Fitting a Helical Minibinder to a Streptomyces GntR Family Regulator

A protein surface that mixes hydrophobic and charged groups poses a double problem: a binder must cover the nonpolar side chains without stranding the polar ones away from water. This site on a GntR family transcriptional regulator from Streptomyces presents such a mixture, largely on strands and loops. The structures and effects described here are all computed, and none comes from a binding measurement.

The target sequence is: MPEPARVRIEKAVRQRLRDGTYAPGMRLPSEIAFAREFGVSAARIREALLPLKEDGTLYTLGSRGTYVADPGNPRPGEPGSRRNRLDQSLRQRLDDHTYRPLTWLPSLRALAEEFGTSRTTVHTACVALEGEKLLRIVNGVGTFVIHPQKPSARPRAELMPRRSVRGPQQTT

The starting design, a 68-residue minibinder that meets the target with two helices, is: DEGMRRALREMRRRLVAEALGLAAEIDALKEEYGPNPSPEIRREIERLDRMATTAMKYVKMIDRILAQ

Predicted complex (target, then binder):
């Protein structure tokens, strides 16, 4: 069975994103232009692009058109621009020890109120910081600020006796 | 009261150290065995995570006491 047109179009657009034809921050061709290119209706183009808008790869700015998301340099009004300000502020506070190492972060609700955003947005920012080992989210308890640890140059094997270990507490 | 508070701070330090050590061990296992480890390794990671979470629950409890 041939693929539905919307699947072919989505794959083509994703390939152009991967190969740089559509760069971060770039405005895409209009739906009418895509419809002409692919020989389909504008509604079909809208359907084909919807998954890319739902996963955050693309976004629409009112009547200005559809853009490629640029998380590193978000356009004013881009979804997530408030989140980027939150991320920058949290990192600054961690770096300058406004949030001291080995203490608890303010609650998600308190941070959401402070930054004028949703708890979901705050949680997502914290998950990103946890992936960088700057925080630890303890489900049902709170979010803990991790003291930066400088790993020794030693192989990880020194951390693994056969039985459970309490990993070394060292910093270097 | 001062003696009790000193003991609680010492216990807090030990619990934080234990939790961070367990987290480091979990990270080491994930790095060595990848995203789809054997059931045995997965169970060990889950065990270590429960131990670390329990330690942090006590840290939170201590912090509530010390904040009074």
């Amino acid at each position: 069975m041939p693929e539905p047109a919307r699947v072919r179009i989505e794959k083509a657009v994703r390939q152009r994103l991967r190969d740089g034809t559509y760069a971060p921050g770039m405005r895409l061709p209009s739906e009418i232009a895509f419809a002409r290119e692919f020989g389909v209706s504008a509604a079909r183009i809208r359907e084909a692009l919807l998954p890319l808008k739902e996963d955050g790869t693309l976004y629409t700015l009112g009547s200005r058109g559809t853009y490629v998301a640029d998380p590193g340099n978000p356009r004013p009004g881009e979804p997530g621009s408030r989140r980027n300000r939150l991320d920058q502020s949290l990192r600054q506070r961690l770096d300058d020890h406004t949030y001291r190492p080995l203490t608890w972060l303010p609650s998600l609700r308190a941070l959401a109120e402070e930054f004028g955003t949703s708890r979901t947005t705050v949680h997502t920012a914290c998950v990103a910081l946890e992936g960088e080992k700057l925080l630890r989210i303890v489900n049902g308890v709170g979010t803990f600020v991790i003291h930066p640890q400088k790993p020794s140059a030693r192989p990880r094997a020194e951390l693994m006796p056969r039985r459970s270990v309490r990993g070394p507490q060292q910093t270097t | 009261d001062e003696g009790m508070r000193r003991a609680l701070r010492e216990m807090r330090r030990r619990l934080v150290a234990e939790a961070l050590g367990l987290a480091a061990e979990i990270d080491a296992l994930k790095e060595e065995y990848g995203p789809n480890p054997s059931p045995e390794i997965r169970r060990e990671i889950e065990r270590l995570d429960r131990m670390a979470t329990t330690a942090m629950k006590y840290v939170k409890m201590i912090d509530r006491i010390l904040a009074q």

Each mutant is made from the current lead, the best design so far, which is initially the starting design.

The first mutant, R12I, replaces an arginine in binder helix 1 that hydrogen-bonds to the backbone of target Leu102. Relative to the current lead, it is predicted to weaken the association greatly. No reliable binding arrangement emerges, plausibly because the isoleucine side chain cannot donate that bond.

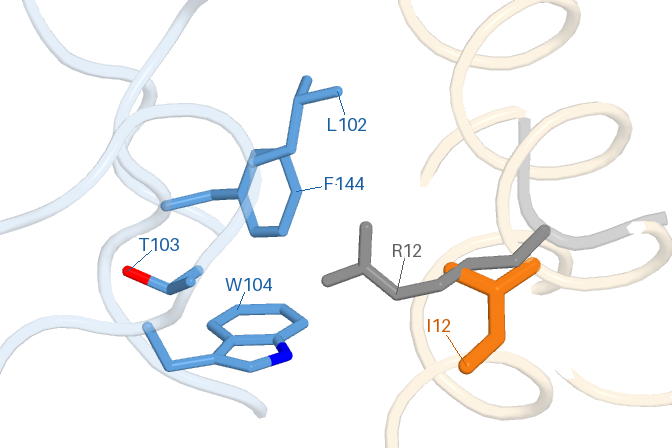
R12I beside target Leu102, Thr103, Trp104 and Phe144, with the old side chain gray, the new one orange and target residues blue. Dashes in these pictures mark polar contacts in a single prediction; a bond that most other predictions lack is treated as absent in the text.

M56Q+K60W alters helix 2, where Met56 rests against target Trp104, Val138 and Phe144, while Lys60 lies along Trp104 and Val141 and hydrogen-bonds to the latter's backbone. Note that the pair sharply lowers predicted affinity. The binder cannot be placed with confidence. Glutamine may be too polar and tryptophan too bulky, but their effects cannot be separated.

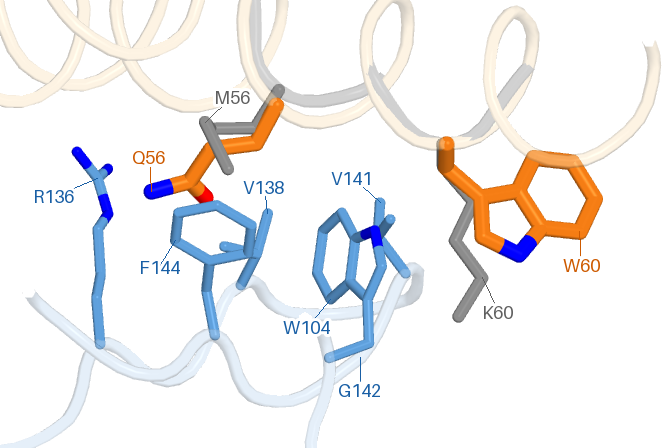
M56Q+K60W overlaid on the earlier pose, near target Trp104, Val138, Val141 and Phe144.

Consider M56P, which changes only that well-packed methionine. It makes modelled binding far worse. Proline retains contact with target Val138 alone, the binder shifts, and its Asp49 loses a salt bridge to target Arg136. Proline probably distorts the helix and, like glutamine, fails to supply a long nonpolar side chain.

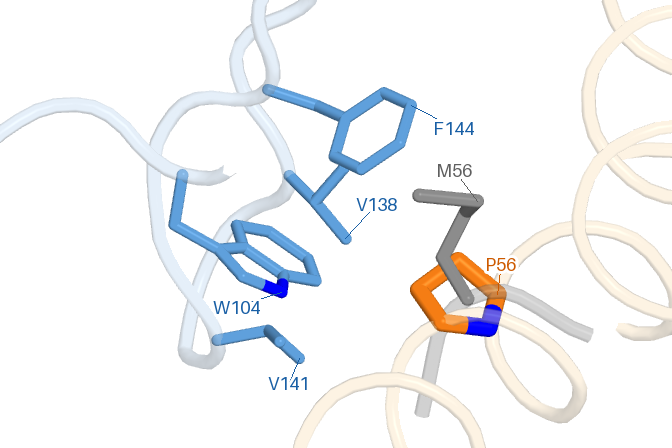
M56P with target Trp104, Val138, Val141 and Phe144.

A19T changes a helix 1 alanine with no persistent target contact. In terms of predicted binding, the mutant is about on par with the current lead, and it is not kept. The binder moves and the threonine only grazes target Arg136, apparently too lightly to matter.

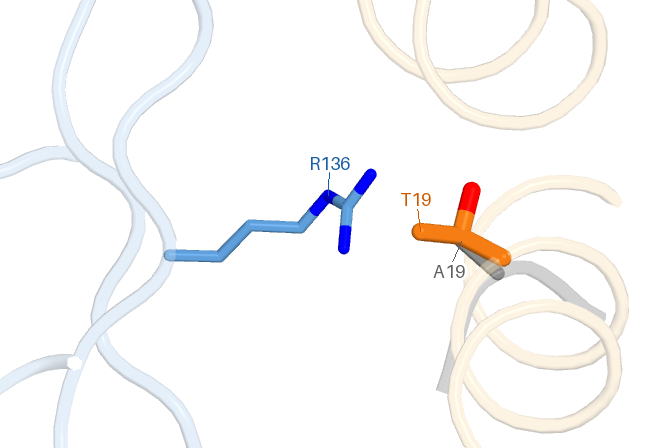
A19T with target Arg136.

V59F enlarges a helix 2 valine that sits against target Trp104. Relative to the current lead, the computed association is much weaker. No dependable pose is found, suggesting that there is little room here for an aromatic ring.

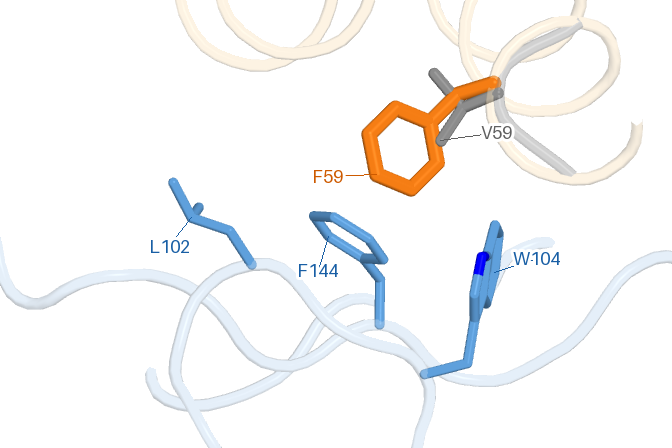
V59F overlaid on the earlier pose, near target Leu102, Trp104 and Phe144.

E32M+V59Y replaces the same valine along with Glu32, a helix 1 residue without a regular target partner. Note that expected affinity falls steeply. The binder's placement is again uncertain. Tyrosine may crowd target Trp104, as proposed for phenylalanine, although E32M could also contribute.

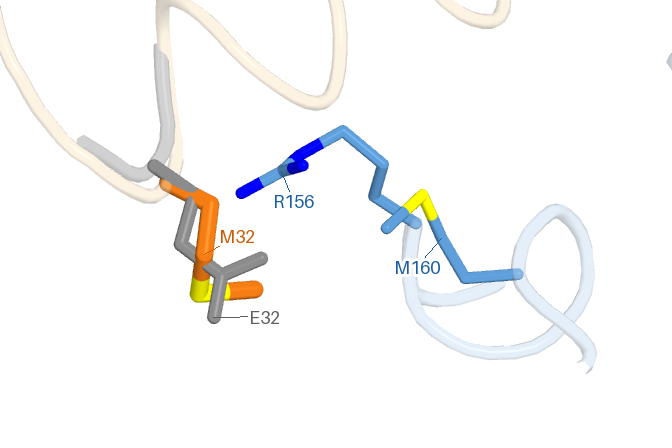
E32M overlaid on the earlier pose, near target Arg156 and Met160.

Consider D1G+E25G, which removes acidic side chains at the binder's amino terminus and in helix 1, neither in steady contact with the target. Predicted binding improves, and this mutant becomes the current lead. Neither glycine engages the target, but the binder resettles and its Thr53 now meets target Val138. That contact may help, though it does not reveal which substitution matters or why.

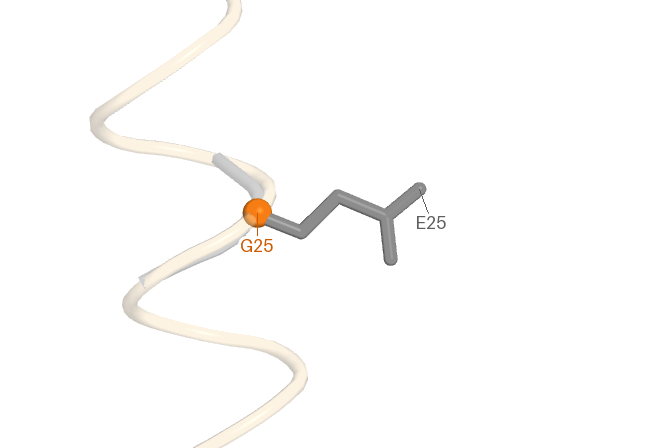
E25G with the old binder overlaid on the new pose and no target residue close enough to draw.

K57V+K60S shortens two helix 2 lysines that lie against target Val141, with Lys60 also bonding to its backbone and touching Trp104. In terms of predicted binding, the mutant is far inferior to the current lead. It adopts no convincing pose. Lysine offers a long hydrocarbon stem as well as an amine, and the shorter replacements probably lack the necessary reach.

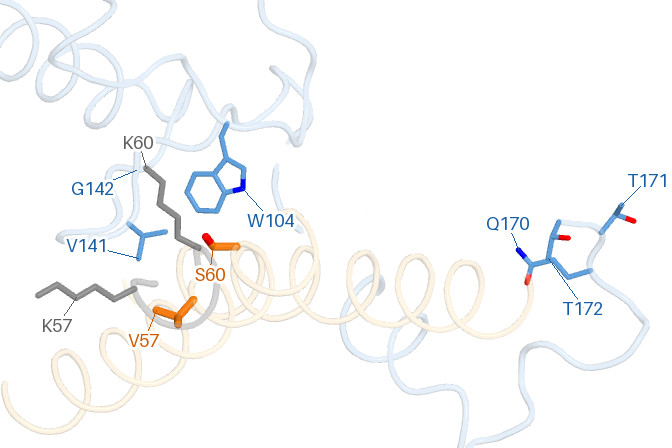
K57V+K60S with target residues including Trp104, Val141 and Gly142.

R13T+D49E changes Arg13, which has no lasting target contact from helix 1, and Asp49 in helix 2, the partner of target Arg136 in the starting design. Relative to the current lead, the modelled association weakens greatly. No trustworthy complex results. Glutamate keeps the charge but may misplace it, or threonine may destabilize its helix; the cause is unresolved.

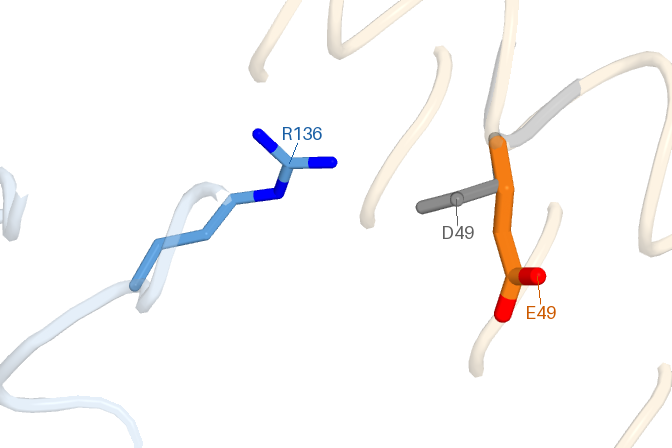
D49E overlaid on the earlier pose, near target Arg136.

K60M+D63P replaces two hydrogen-bonding residues of helix 2: Lys60, paired with the backbone of target Val141, and Asp63, paired with target Trp104. Note the large loss of predicted affinity. The binder has no well-defined position. Neither new side chain can reproduce those bonds, and proline may also disrupt the end of the helix.

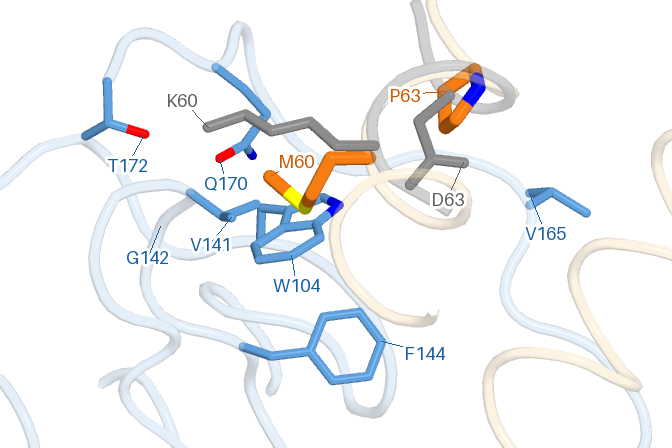
K60M+D63P overlaid on the earlier pose, near target Trp104, Val141, Gly142 and Phe144.

Consider E46R+A55L, at two helix 2 positions that do not consistently touch the target. Computed binding improves, and both substitutions join the current lead. The pose adjusts, yet neither new residue gains a stable target partner, so direct contacts do not explain the gain.

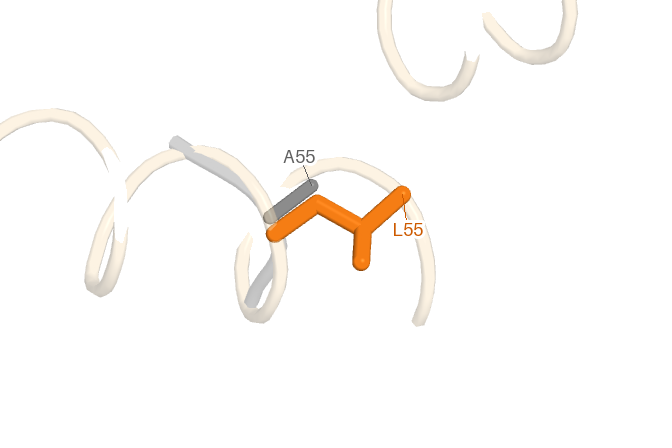
A55L with the old binder overlaid on the new pose and no target residue within drawing range.

R12V removes the binder arginine that bonds to the backbone of target Leu102. In terms of expected binding, the mutant is far inferior to the current lead. Valine makes no sustained contact. In the shifted complex, binder Arg13 and Val16 reach Leu102 and binder Val59 reaches target Phe144, but this packing apparently cannot make up for the missing arginine.

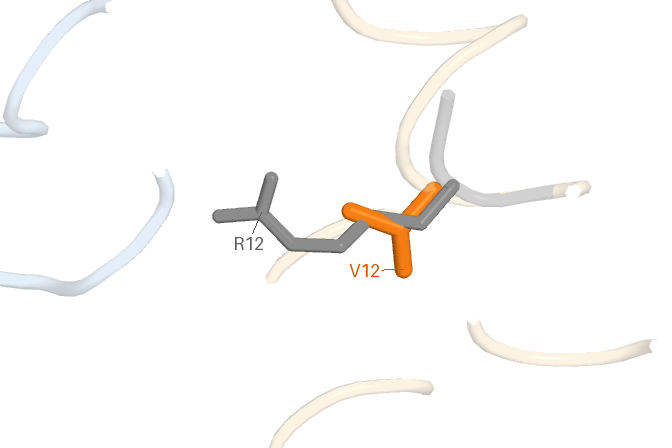
R12V with the old binder overlaid on the new pose and no target residue near enough to show.

L22F+A24F puts aromatic rings at two helix 1 positions lacking steady target contacts. Relative to the current lead, the predicted association is weaker. The binder shifts, its Phe22 brushing target Val165 and its Phe24 resting on target Pro151. These peripheral contacts may come at the cost of a poorer overall fit.

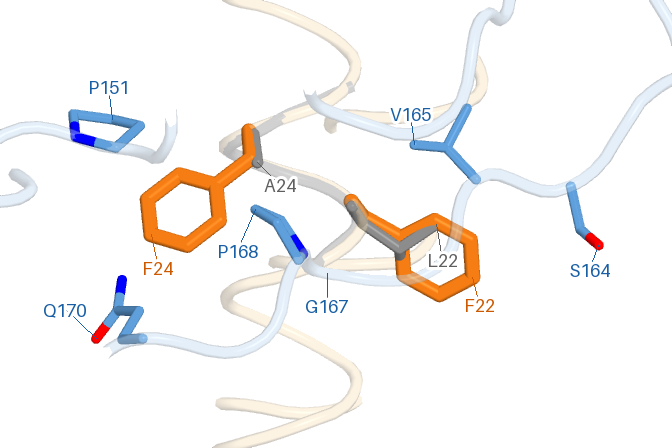
L22F+A24F with the old binder overlaid on the new pose, near target residues including Pro151 and Val165.

A23W enlarges a helix 1 alanine that touches target Arg136. Note that predicted affinity rises, making this mutant the current lead. The tryptophan spreads across target Arg136, Val138, Phe144 and Ile146, and as the pose adjusts, binder Val16 gains contact with target Leu102. The broad indole probably covers nonpolar strand surface that a methyl group cannot reach.

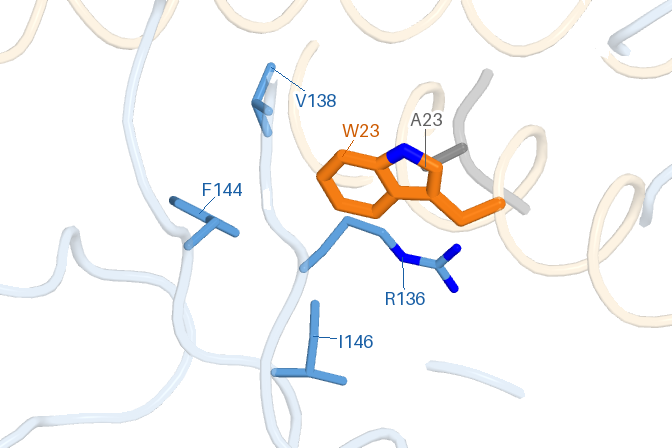
A23W with target Arg136, Val138, Phe144 and Ile146.

Consider R12E+D27V in helix 1, where Arg12 bonds to the target's Leu102 backbone and Asp27 now lies against target Lys133 while forming a salt bridge with Arg136. Modelled binding becomes far worse. Glu12 holds no contact, and Val27 keeps only the packing against Lys133. The binder moves, its Asp49 pairing with Arg136 and its Val16 leaving Leu102. Both lost polar interactions may matter, although the other position 12 mutants suggest that losing the arginine could suffice.

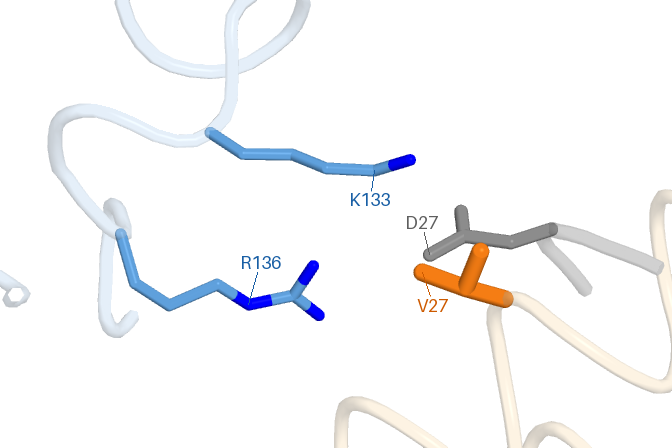
D27V with target Lys133 and Arg136.

E18R+G25E changes helix 1 residues that just skim target Met160 and Arg162, respectively. In terms of predicted binding, the mutant roughly matches the current lead and is not adopted. The pose shifts and neither new residue maintains a contact, suggesting that those light touches contribute little.

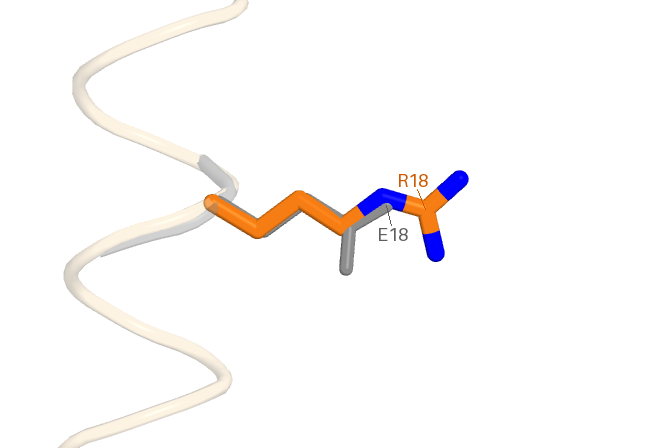
E18R with the old binder overlaid on the new pose and no target residue close enough to appear.

The best design overall is D1G+A23W+E25G+E46R+A55L. It is predicted to bind far better than the starting design, with a confidently modelled interface.

Its sequence is: GEGMRRALREMRRRLVAEALGLWAGIDALKEEYGPNPSPEIRREIRRLDRMATTLMKYVKMIDRILAQ

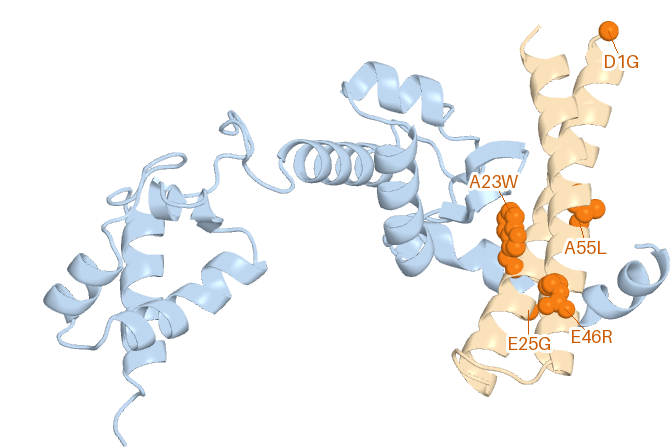
The whole final complex, with the target pale blue, the binder pale orange and side chains that differ from the start as orange spheres.

The predictions favor a binder that covers target Trp104, Val138, Phe144 and Ile146 with nonpolar side chains of suitable size: a broad tryptophan at binder position 23, a flexible methionine at 56 and a compact valine at 59, supported by Val16 and Thr53. Of the retained substitutions, only A23W shows its benefit in isolation.

Around this center, they favor binder Arg12 for its hydrogen bond to the backbone of target Leu102. With less certainty, because the evidence comes from paired substitutions, they favor long lysines at 57 and 60 beside target Val141, a hydrogen-bond acceptor at 63 for target Trp104, and aspartates at 27 and 49 near the target's basic residues. They disfavor replacing Arg12, placing aromatic rings at 59 or at 22 and 24 together, and introducing proline into the contact face of helix 2.